A binder for this site on a response regulator receiver domain-containing protein from Halorubellaceae faced a problem of mixed chemistry. Aromatic and aliphatic side chains lay among acids and arginines, on both helices and loops. Covering such a surface means burying its oily parts without stranding the neighboring charges away from water.

The structures and binding effects described here were all computed, so they are plausible estimates rather than measurements.

Target sequence: MSEGTNVLVVEDNTELASLYSSWLGAEWAVTSVSDGDEAVEAVTSETEIIVLDRRLPGRSGDEVLERVRADGYDCQVVIVTAVEPDFDIIEMGFDDYLVKPVDRETLNRCLERLQRRSEYDAELREYYAQVSKKAVLEARKPEPELRNSEEYRQLEERVAAQADRADSLLDELFESGSDVQLFHGLLGGHAGTAN

Starting minibinder, 84 residues: SLLTAAERFEARIRVAKGLDFAWEELKGRYPDFSSSDKARIRIMVAKLLIARGQLTDSPGKADAADYEDLFREIDDFEAWLESK

Co-folded model of the target and the binder:
Amino acid sequence: MSEGTNVLVVEDNTELASLYSSWLGAEWAVTSVSDGDEAVEAVTSETEIIVLDRRLPGRSGDEVLERVRADGYDCQVVIVTAVEPDFDIIEMGFDDYLVKPVDRETLNRCLERLQRRSEYDAELREYYAQVSKKAVLEARKPEPELRNSEEYRQLEERVAAQADRADSLLDELFESGSDVQLFHGLLGGHAGTAN
Amino acid sequence: SLLTAAERFEARIRVAKGLDFAWEELKGRYPDFSSSDKARIRIMVAKLLIARGQLTDSPGKADAADYEDLFREIDDFEAWLESK
């Protein structure tokens, strides 16, 4: 049974929203709303990806994005819009930007990239936190005290297991040619325009 | 003090360049590194990905001194990795 990733589509053109939902299929748990105020109310801590048009009736997509980040949601946001990017994107907190028209393959690849990025971020964040704790103890405790601590031994075991998982993720990331975009994020499609 | 919006954007660019450099040096080569080298790479890549995530948040709590430290770490990492 597929673990549907929760995707909120914010698009006022109902035909286009239906098309996006159809393209994404059952692999994604898609909900759609047609205006910015509905979008702000629909976002929850379970929302993982937002597909967001900048042009919306009422509250604009830019305002939706600003509100989502101000409320502390760290979900991934891809802008999908007919609006060409301009210098106004410098302060926007999106994770990717697609200029309409988009096709099925482009949208699906973008969401797959964002999903994998979220998985990498969560695992690597936890690994780094545990390595940091280990380093603090090693800096402040004499070696014999560390050697005699069951708590430190358990921390060592967790860090080793997390290192193995992190290596597997990095092996996968650095082996595929398509993984280059996992590192590019914001700069992927429009890298030269902001410099 | 906190980074300004312009400084956040410059930081996003620097972090992206660090990730691009890591990608170019590591693609096809990562499994061949020693365990101690892999540990260093894992930590630096984790820091870059965490920083990228933090910098996409709205005007956040990114402290300028922390990002100056990160930039030095990226510079050191790139020099080290290039020497491998």
């Amino acid at each position: 049974m597929s673990e549907g990733t929760n995707v909120l589509v914010v698009e006022d053109n109902t035909e286009l929203a239906s098309l996006y939902s159809s393209w994404l299929g059952a692999e994604w748990a898609v909900t759609s709303v047609s205006d910015g105020d509905e979008a702000v109310e629909a976002v929850t801590s379970e929302t993982e990806i937002i597909v967001l048009d900048r042009r919306l009736p009422g509250r604009s997509g830019d305002e939706v994005l600003e509100r989502v980040r101000a409320d502390g949601y760290d979900c991934q946001v891809v802008i999908v819009t007919a609006v060409e990017p301009d210098f106004d994107i410098i302060e926007m907190g999106f994770d990717d930007y697609l200029v309409k028209p988009v096709d099925r393959e482009t949208l699906n690849r973008c969401l797959e990239r964002l999903q994998r990025r979220s998985e990498y971020d969560a695992e690597l964040r936890e690994y780094y936190a545990q390595v940091s704790k280990k380093a603090v103890l090693e800096a402040r405790k004499p070696e014999p005290e560390l050697r005699n601590s069951e708590e430190y031994r358990q921390l060592e075991e967790r860090v080793a297991a997390q290192a193995d998982r992190a290596d597997s993720l990095l092996d996968e990331l650095f082996e595929s040619g398509s993984d280059v975009q996992l590192f590019h994020g914001l700069l992927g499609g429009h890298a030269g325009t902001a410099n | 003090s906190l980074l300004t919006a312009a400084e956040r954007f410059e930081a996003r660019i620097r972090v992206a360049k660090g990730l691009d450099f890591a990608w170019e040096e590591l693609k096809g080569r990562y499994p061949d590194f020693s365990s101690s080298d892999k540990a260093r790479i894992r930590i630096m890549v984790a820091k870059l990905l965490i920083a990228r995530g933090q910098l996409t948040d709205s005007p956040g709590k990114a402290d300028a001194a922390d990002y100056e430290d990160l930039f030095r770490e990226i510079d050191d990492f790139e020099a080290w990795l290039e020497s491998k």

The binder met the target with its first two helices and the loop between them. Each step made one change to the binder and ranked the variant against the parent sequence, meaning the best design up to that point.

## Step 1: Thr56Glu

Thr56, on the binder's second helix, only grazed the target's Arg69, Gly93, Phe94 and Asp95. The Thr56Glu mutant was predicted to bind far less avidly than the parent sequence. It could not be placed reliably on the target. A longer, negative side chain may have been repelled by the target's Asp95.

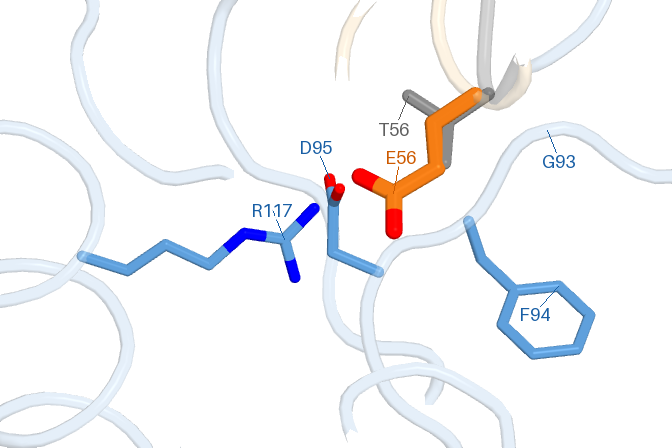
Thr56Glu overlaid on the parent's pose, with the old side chain gray, the new one orange, and target Gly93, Phe94, Asp95 and Arg117 blue. Throughout, dashed lines are the polar contacts of just the one model drawn; the text follows the consensus of the predictions, so the two can differ.

## Step 2: Ala22Ser

Ala22, on the first helix, made marginal contact with the target's Phe174. Our model estimated that Ala22Ser greatly diminished binding. No dependable complex emerged, and so faint a contact did not explain the loss. Serine favors helices less than alanine does, so the binder's own fold may have suffered.

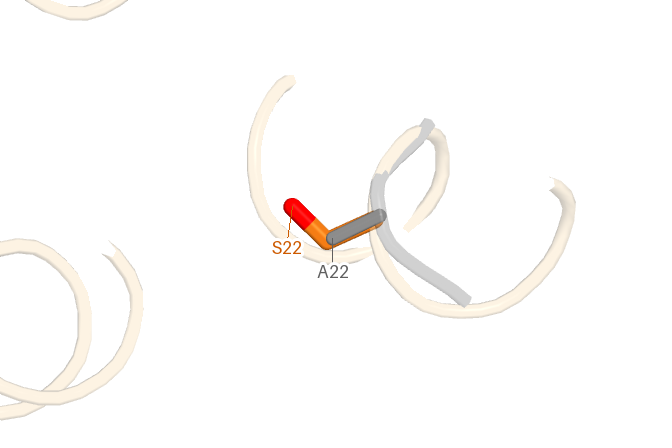
Ala22Ser overlaid on the parent's pose, with no target residue near enough to draw.

## Step 3: Tyr30Gln

Tyr30, in the binder's loop, hydrogen-bonded to the target's Asp167 and lay against its Leu170, Asp171 and Phe174. The predicted effect of Tyr30Gln was a large decrease in binding. The variant's position was uncertain. Glutamine can still form hydrogen bonds, but it probably could not replace the broad face and reach of the tyrosine ring.

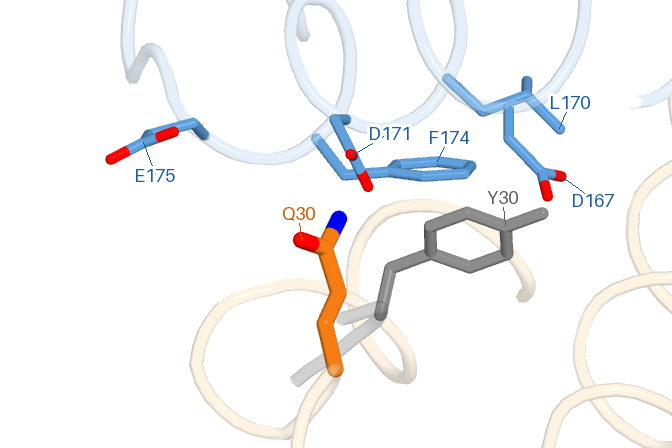
Tyr30Gln overlaid on the parent's pose, beside target Asp167, Leu170, Asp171 and Phe174.

## Step 4: Trp23Ala

Trp23, on the first helix, spread across the target's Phe174, Gly177, Asp179, Val180 and Phe183. The Trp23Ala mutant was expected to bind more avidly than the parent sequence, and it became the new parent.

Alanine kept only the Phe174 contact, and the binder shifted. Its Phe9, Arg12 and Pro31 gained contacts with target Leu187, Phe183 and Asp171, respectively. Binder Leu19 left target Phe183, while binder Asp20 and Gly28 lost hydrogen bonds to target His184 and Phe174. The bulky indole may have kept the rest of the binder from settling, a reminder that a residue with many contacts is not necessarily the best fit.

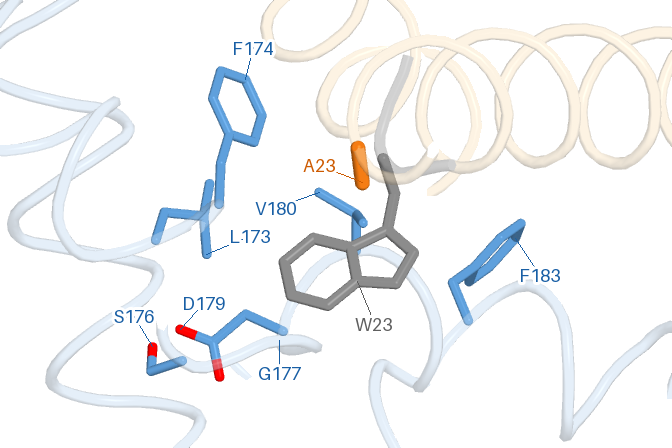
Trp23Ala with target Phe174, Gly177, Asp179, Val180 and Phe183.

## Step 5: Thr56Ala

In the new parent, binder Thr56 rested on Gly93 in a target loop. Our model estimated that Thr56Ala diminished binding. Alanine only brushed target Arg69 and Gly93, the binder moved, and its Asp57 lost a salt bridge to Arg69. Several contacts also reverted to their state before Trp23Ala. Since glutamate had fared poorly too, threonine's modest, uncharged bulk seemed to help seat this helix.

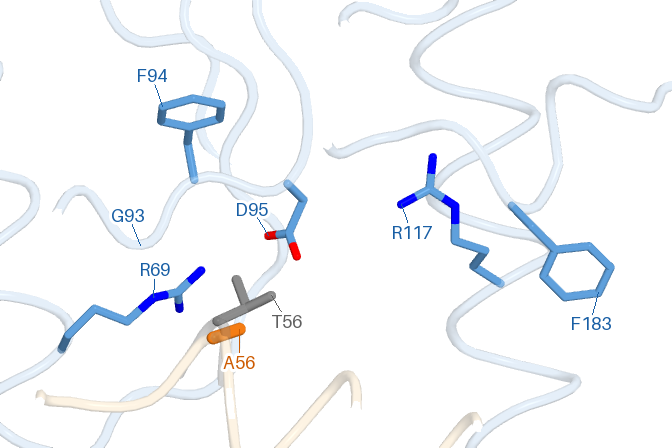
Thr56Ala with target Arg69, Gly93, Phe94 and Asp95.

## Step 6: Ala39Leu

Ala39, on the second helix, just reached the target's Tyr127. For Ala39Leu, the computed result was a steep decrease in binding. No trustworthy arrangement was found. Leucine often packs well against tyrosine, but here there may have been no room for it: a light contact need not signal an empty pocket.

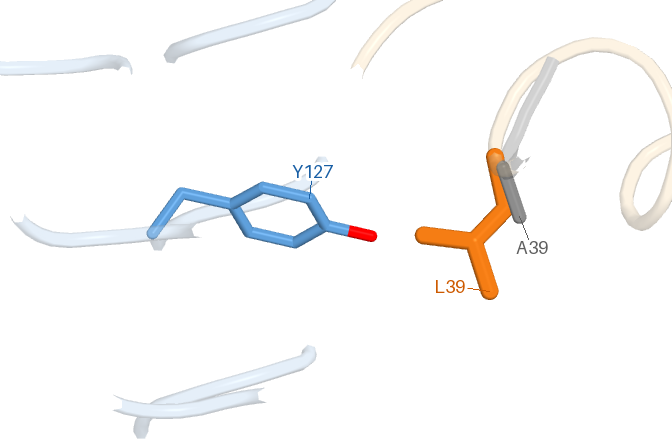
Ala39Leu overlaid on the parent's pose, beside target Tyr127.

## Step 7: Phe9Gln

Phe9, on the first helix, packed against the target's Ile90 and Leu187. The Phe9Gln mutant was predicted to bind much less avidly than the parent sequence. Glutamine retained only Ile90. Binder Ala5 lost target Glu91, and binder Arg12 lost target Met92 and Phe183, although binder Leu19 and Leu49 now reached Phe183. A polar amide probably suited this oily patch poorly and unsettled its neighbors.

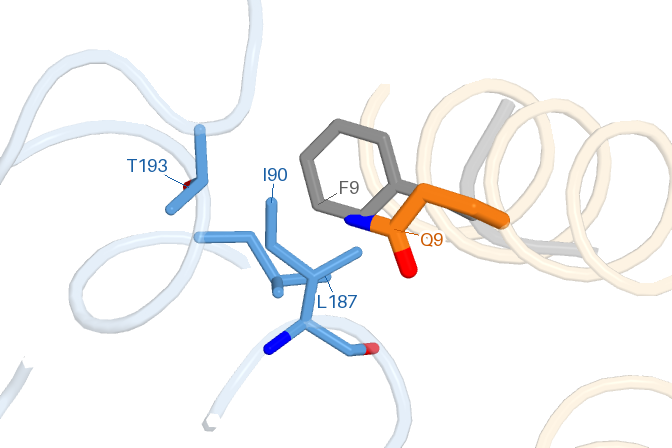
Phe9Gln with target Ile90, Leu187 and Thr193.

## Step 8: Arg12Pro

Arg12, on the first helix, hydrogen-bonded to the backbone of the target's Met92 and leaned on its Phe183. Our model estimated that Arg12Pro weakened binding. Proline made no lasting contact. Binder Arg8 gained a salt bridge to target Glu91, but binder Asp57 lost its bridge to target Arg69. Proline cannot donate a hydrogen bond and tends to distort helices, and either property could have contributed.

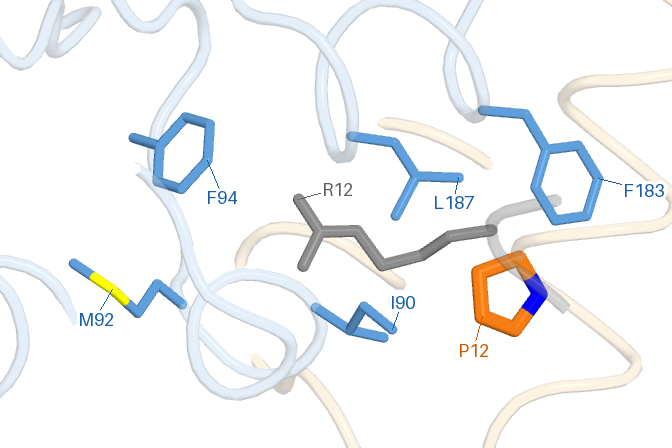
Arg12Pro with target Ile90, Met92, Phe94 and Phe183.

## Step 9: Tyr30Arg

Binder Tyr30 still hydrogen-bonded to the target's Asp167 and covered its Leu170 and Phe174. The predicted effect of Tyr30Arg was a sharp decrease in binding. The complex was too uncertain to read for contacts. Arginine could in principle pair with the aspartate, yet it fared poorly, as glutamine had. Both results suggested that this position needed its aromatic ring.

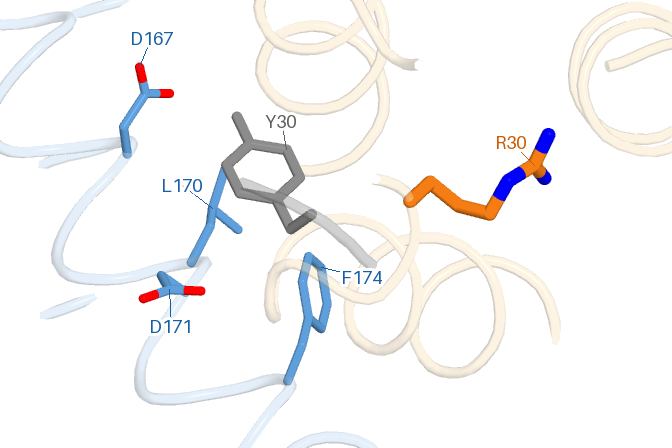
Tyr30Arg overlaid on the parent's pose, beside target Asp167, Leu170, Asp171 and Phe174.

## Step 10: Arg52Glu

Arg52, on the second helix, formed a salt bridge with target Asp121 while lying against the like-charged target Arg117. The Arg52Glu mutant was expected to bind far less avidly than the parent sequence. It had no well-defined docking position. Reversing the charge presumably turned attraction to Asp121 into repulsion, outweighing any benefit near Arg117.

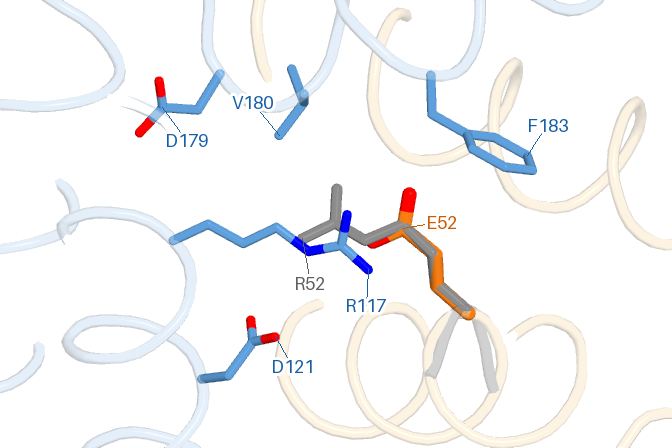
Arg52Glu overlaid on the parent's pose, beside target Arg117, Asp121 and Asp179.

## Step 11: Arg12Tyr

This change replaced the binder arginine that linked the target's Met92 backbone and Phe183 ring. Our model estimated that Arg12Tyr reduced binding. Tyrosine merely skimmed target Leu187, and binder Ala5, Val45 and Thr56 lost packing contacts, though binder Leu19 gained one. Tyrosine is far easier on a helix than proline, so the common cause was probably the loss of arginine's long, flexible hydrogen-bond donor.

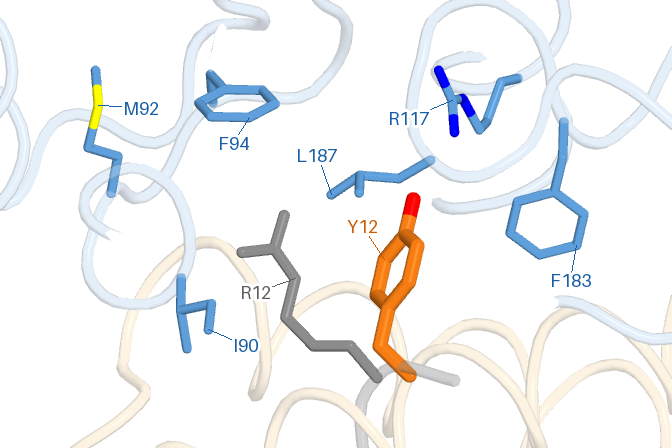
Arg12Tyr with target Met92, Phe94, Phe183 and Leu187.

## Step 12: Val45Arg

Val45, on the second helix, sat against the target's Leu170. For Val45Arg, the prediction was a large decrease in binding. No convincing bound structure resulted. A long, charged side chain probably crowded this nonpolar contact, where it would also have had to shed water.

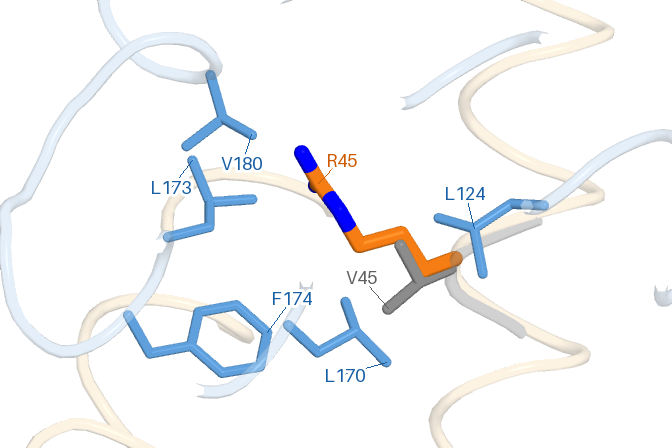
Val45Arg overlaid on the parent's pose, beside target Leu124, Leu170, Leu173 and Phe174.

## Step 13: Ala23Arg

Binder Ala23, inherited from step 4, touched the target's Phe174. The Ala23Arg mutant was predicted to bind far less avidly than the parent sequence. Its placement remained unresolved. Alanine had now outranked two large residues, which suggested a preference for a small one. Tryptophan could at least offer a hydrophobic surface, whereas arginine added charge to bulk.

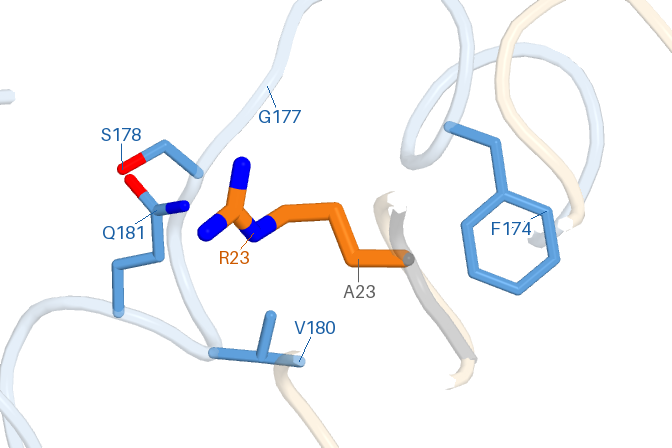
Ala23Arg overlaid on the parent's pose, beside target Phe174, Gly177 and Val180.

## Step 14: Ala5Leu

Ala5, early in the first helix, packed against the target's Glu91. Our model estimated that Ala5Leu severely diminished binding. With no reliable complex to inspect, the cause was unclear, but leucine may have been too large and greasy for a close approach to this acidic residue.

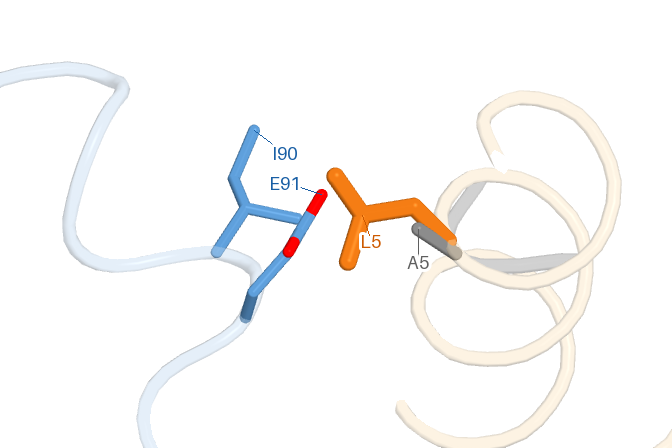
Ala5Leu overlaid on the parent's pose, beside target Ile90 and Glu91.

## Step 15: Leu49Val

Leu49, on the second helix, contacted the target's Asp121 and Leu124. The predicted effect of Leu49Val was a large increase in binding, and the change joined Trp23Ala in the parent sequence.

Valine kept both partners. Elsewhere, binder Ala16, Ile41 and Ile43 gained contacts with target Leu182, Phe174 and Val131, respectively, while binder Phe9 lost target Leu187. A shorter side chain that remained hydrophobic may have let both helices fit more closely, spreading the benefit beyond the changed position.

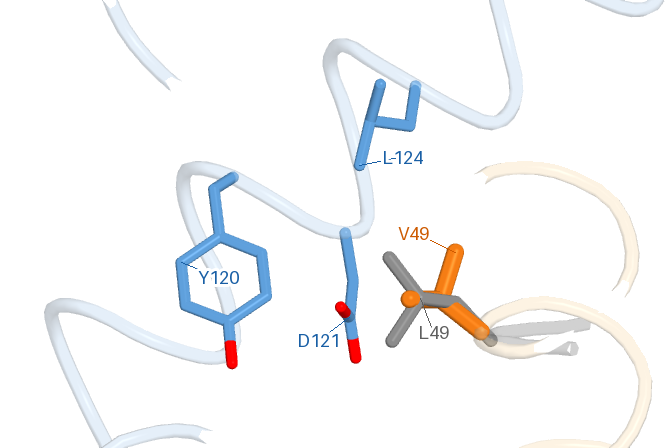
Leu49Val with target Tyr120, Asp121 and Leu124.

## Step 16: Phe9Gln

In this parent, binder Phe9 lay against the target's Ile90 and Phe183. The Phe9Gln mutant was expected to bind less avidly than the parent sequence. Glutamine again held only Ile90, and the binder shifted. Its Arg12 lost target Phe183 and traded a backbone hydrogen bond at target Phe94 for one at Ile90. New polar links, from binder Arg8 to target Glu91 and binder Arg52 to the target's Leu182 backbone, may have made the loss milder than in step 7.

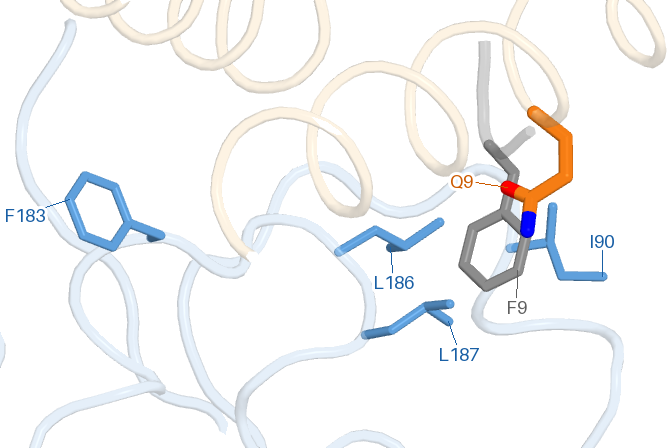
Phe9Gln with target Ile90, Phe183, Leu186 and Leu187.

## What the predictions favored

The best design carried Trp23Ala and Leu49Val, and its predicted binding ranked far above that of the start.

Final sequence: SLLTAAERFEARIRVAKGLDFAAEELKGRYPDFSSSDKARIRIMVAKLVIARGQLTDSPGKADAADYEDLFREIDDFEAWLESK

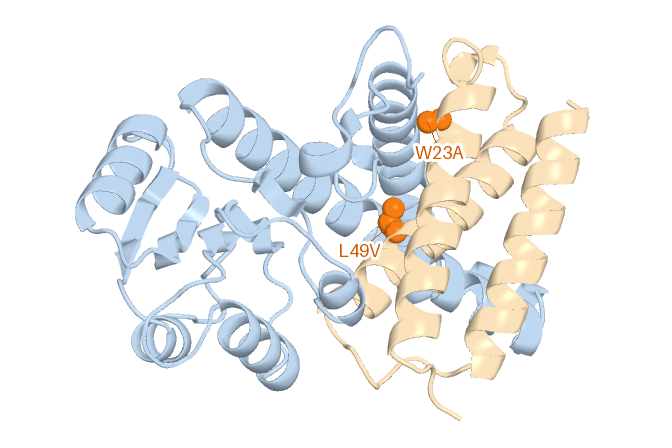
The final complex, with the target pale blue, the binder pale orange and the side chains that differ from the start as orange spheres.

In this confidently modelled interface, the predictions favored aromatic rings at two binder positions: Phe9 against target Ile90 and Phe183, and Tyr30 against target Leu170 and Phe174, with a hydrogen bond to Asp167. They also favored binder Arg12, reaching the target backbone at Met92 and Phe94, and binder Arg52, pairing with target Asp121. Binder Arg42 and Asp57 formed salt bridges to target Asp167 and Arg69, and binder Ile43, Ala46 and Ile50 packed around target Tyr128, though none of these was varied.

Between those anchors, the predictions preferred compact binder side chains: alanine at 5, 22, 23 and 39, valine at 45 and 49, and threonine at 56. They argued against adding bulk or charge at these close approaches, placing serine at 22, shrinking Thr56, replacing the arginines at 12 and 52, or exchanging either ring for a flexible polar side chain.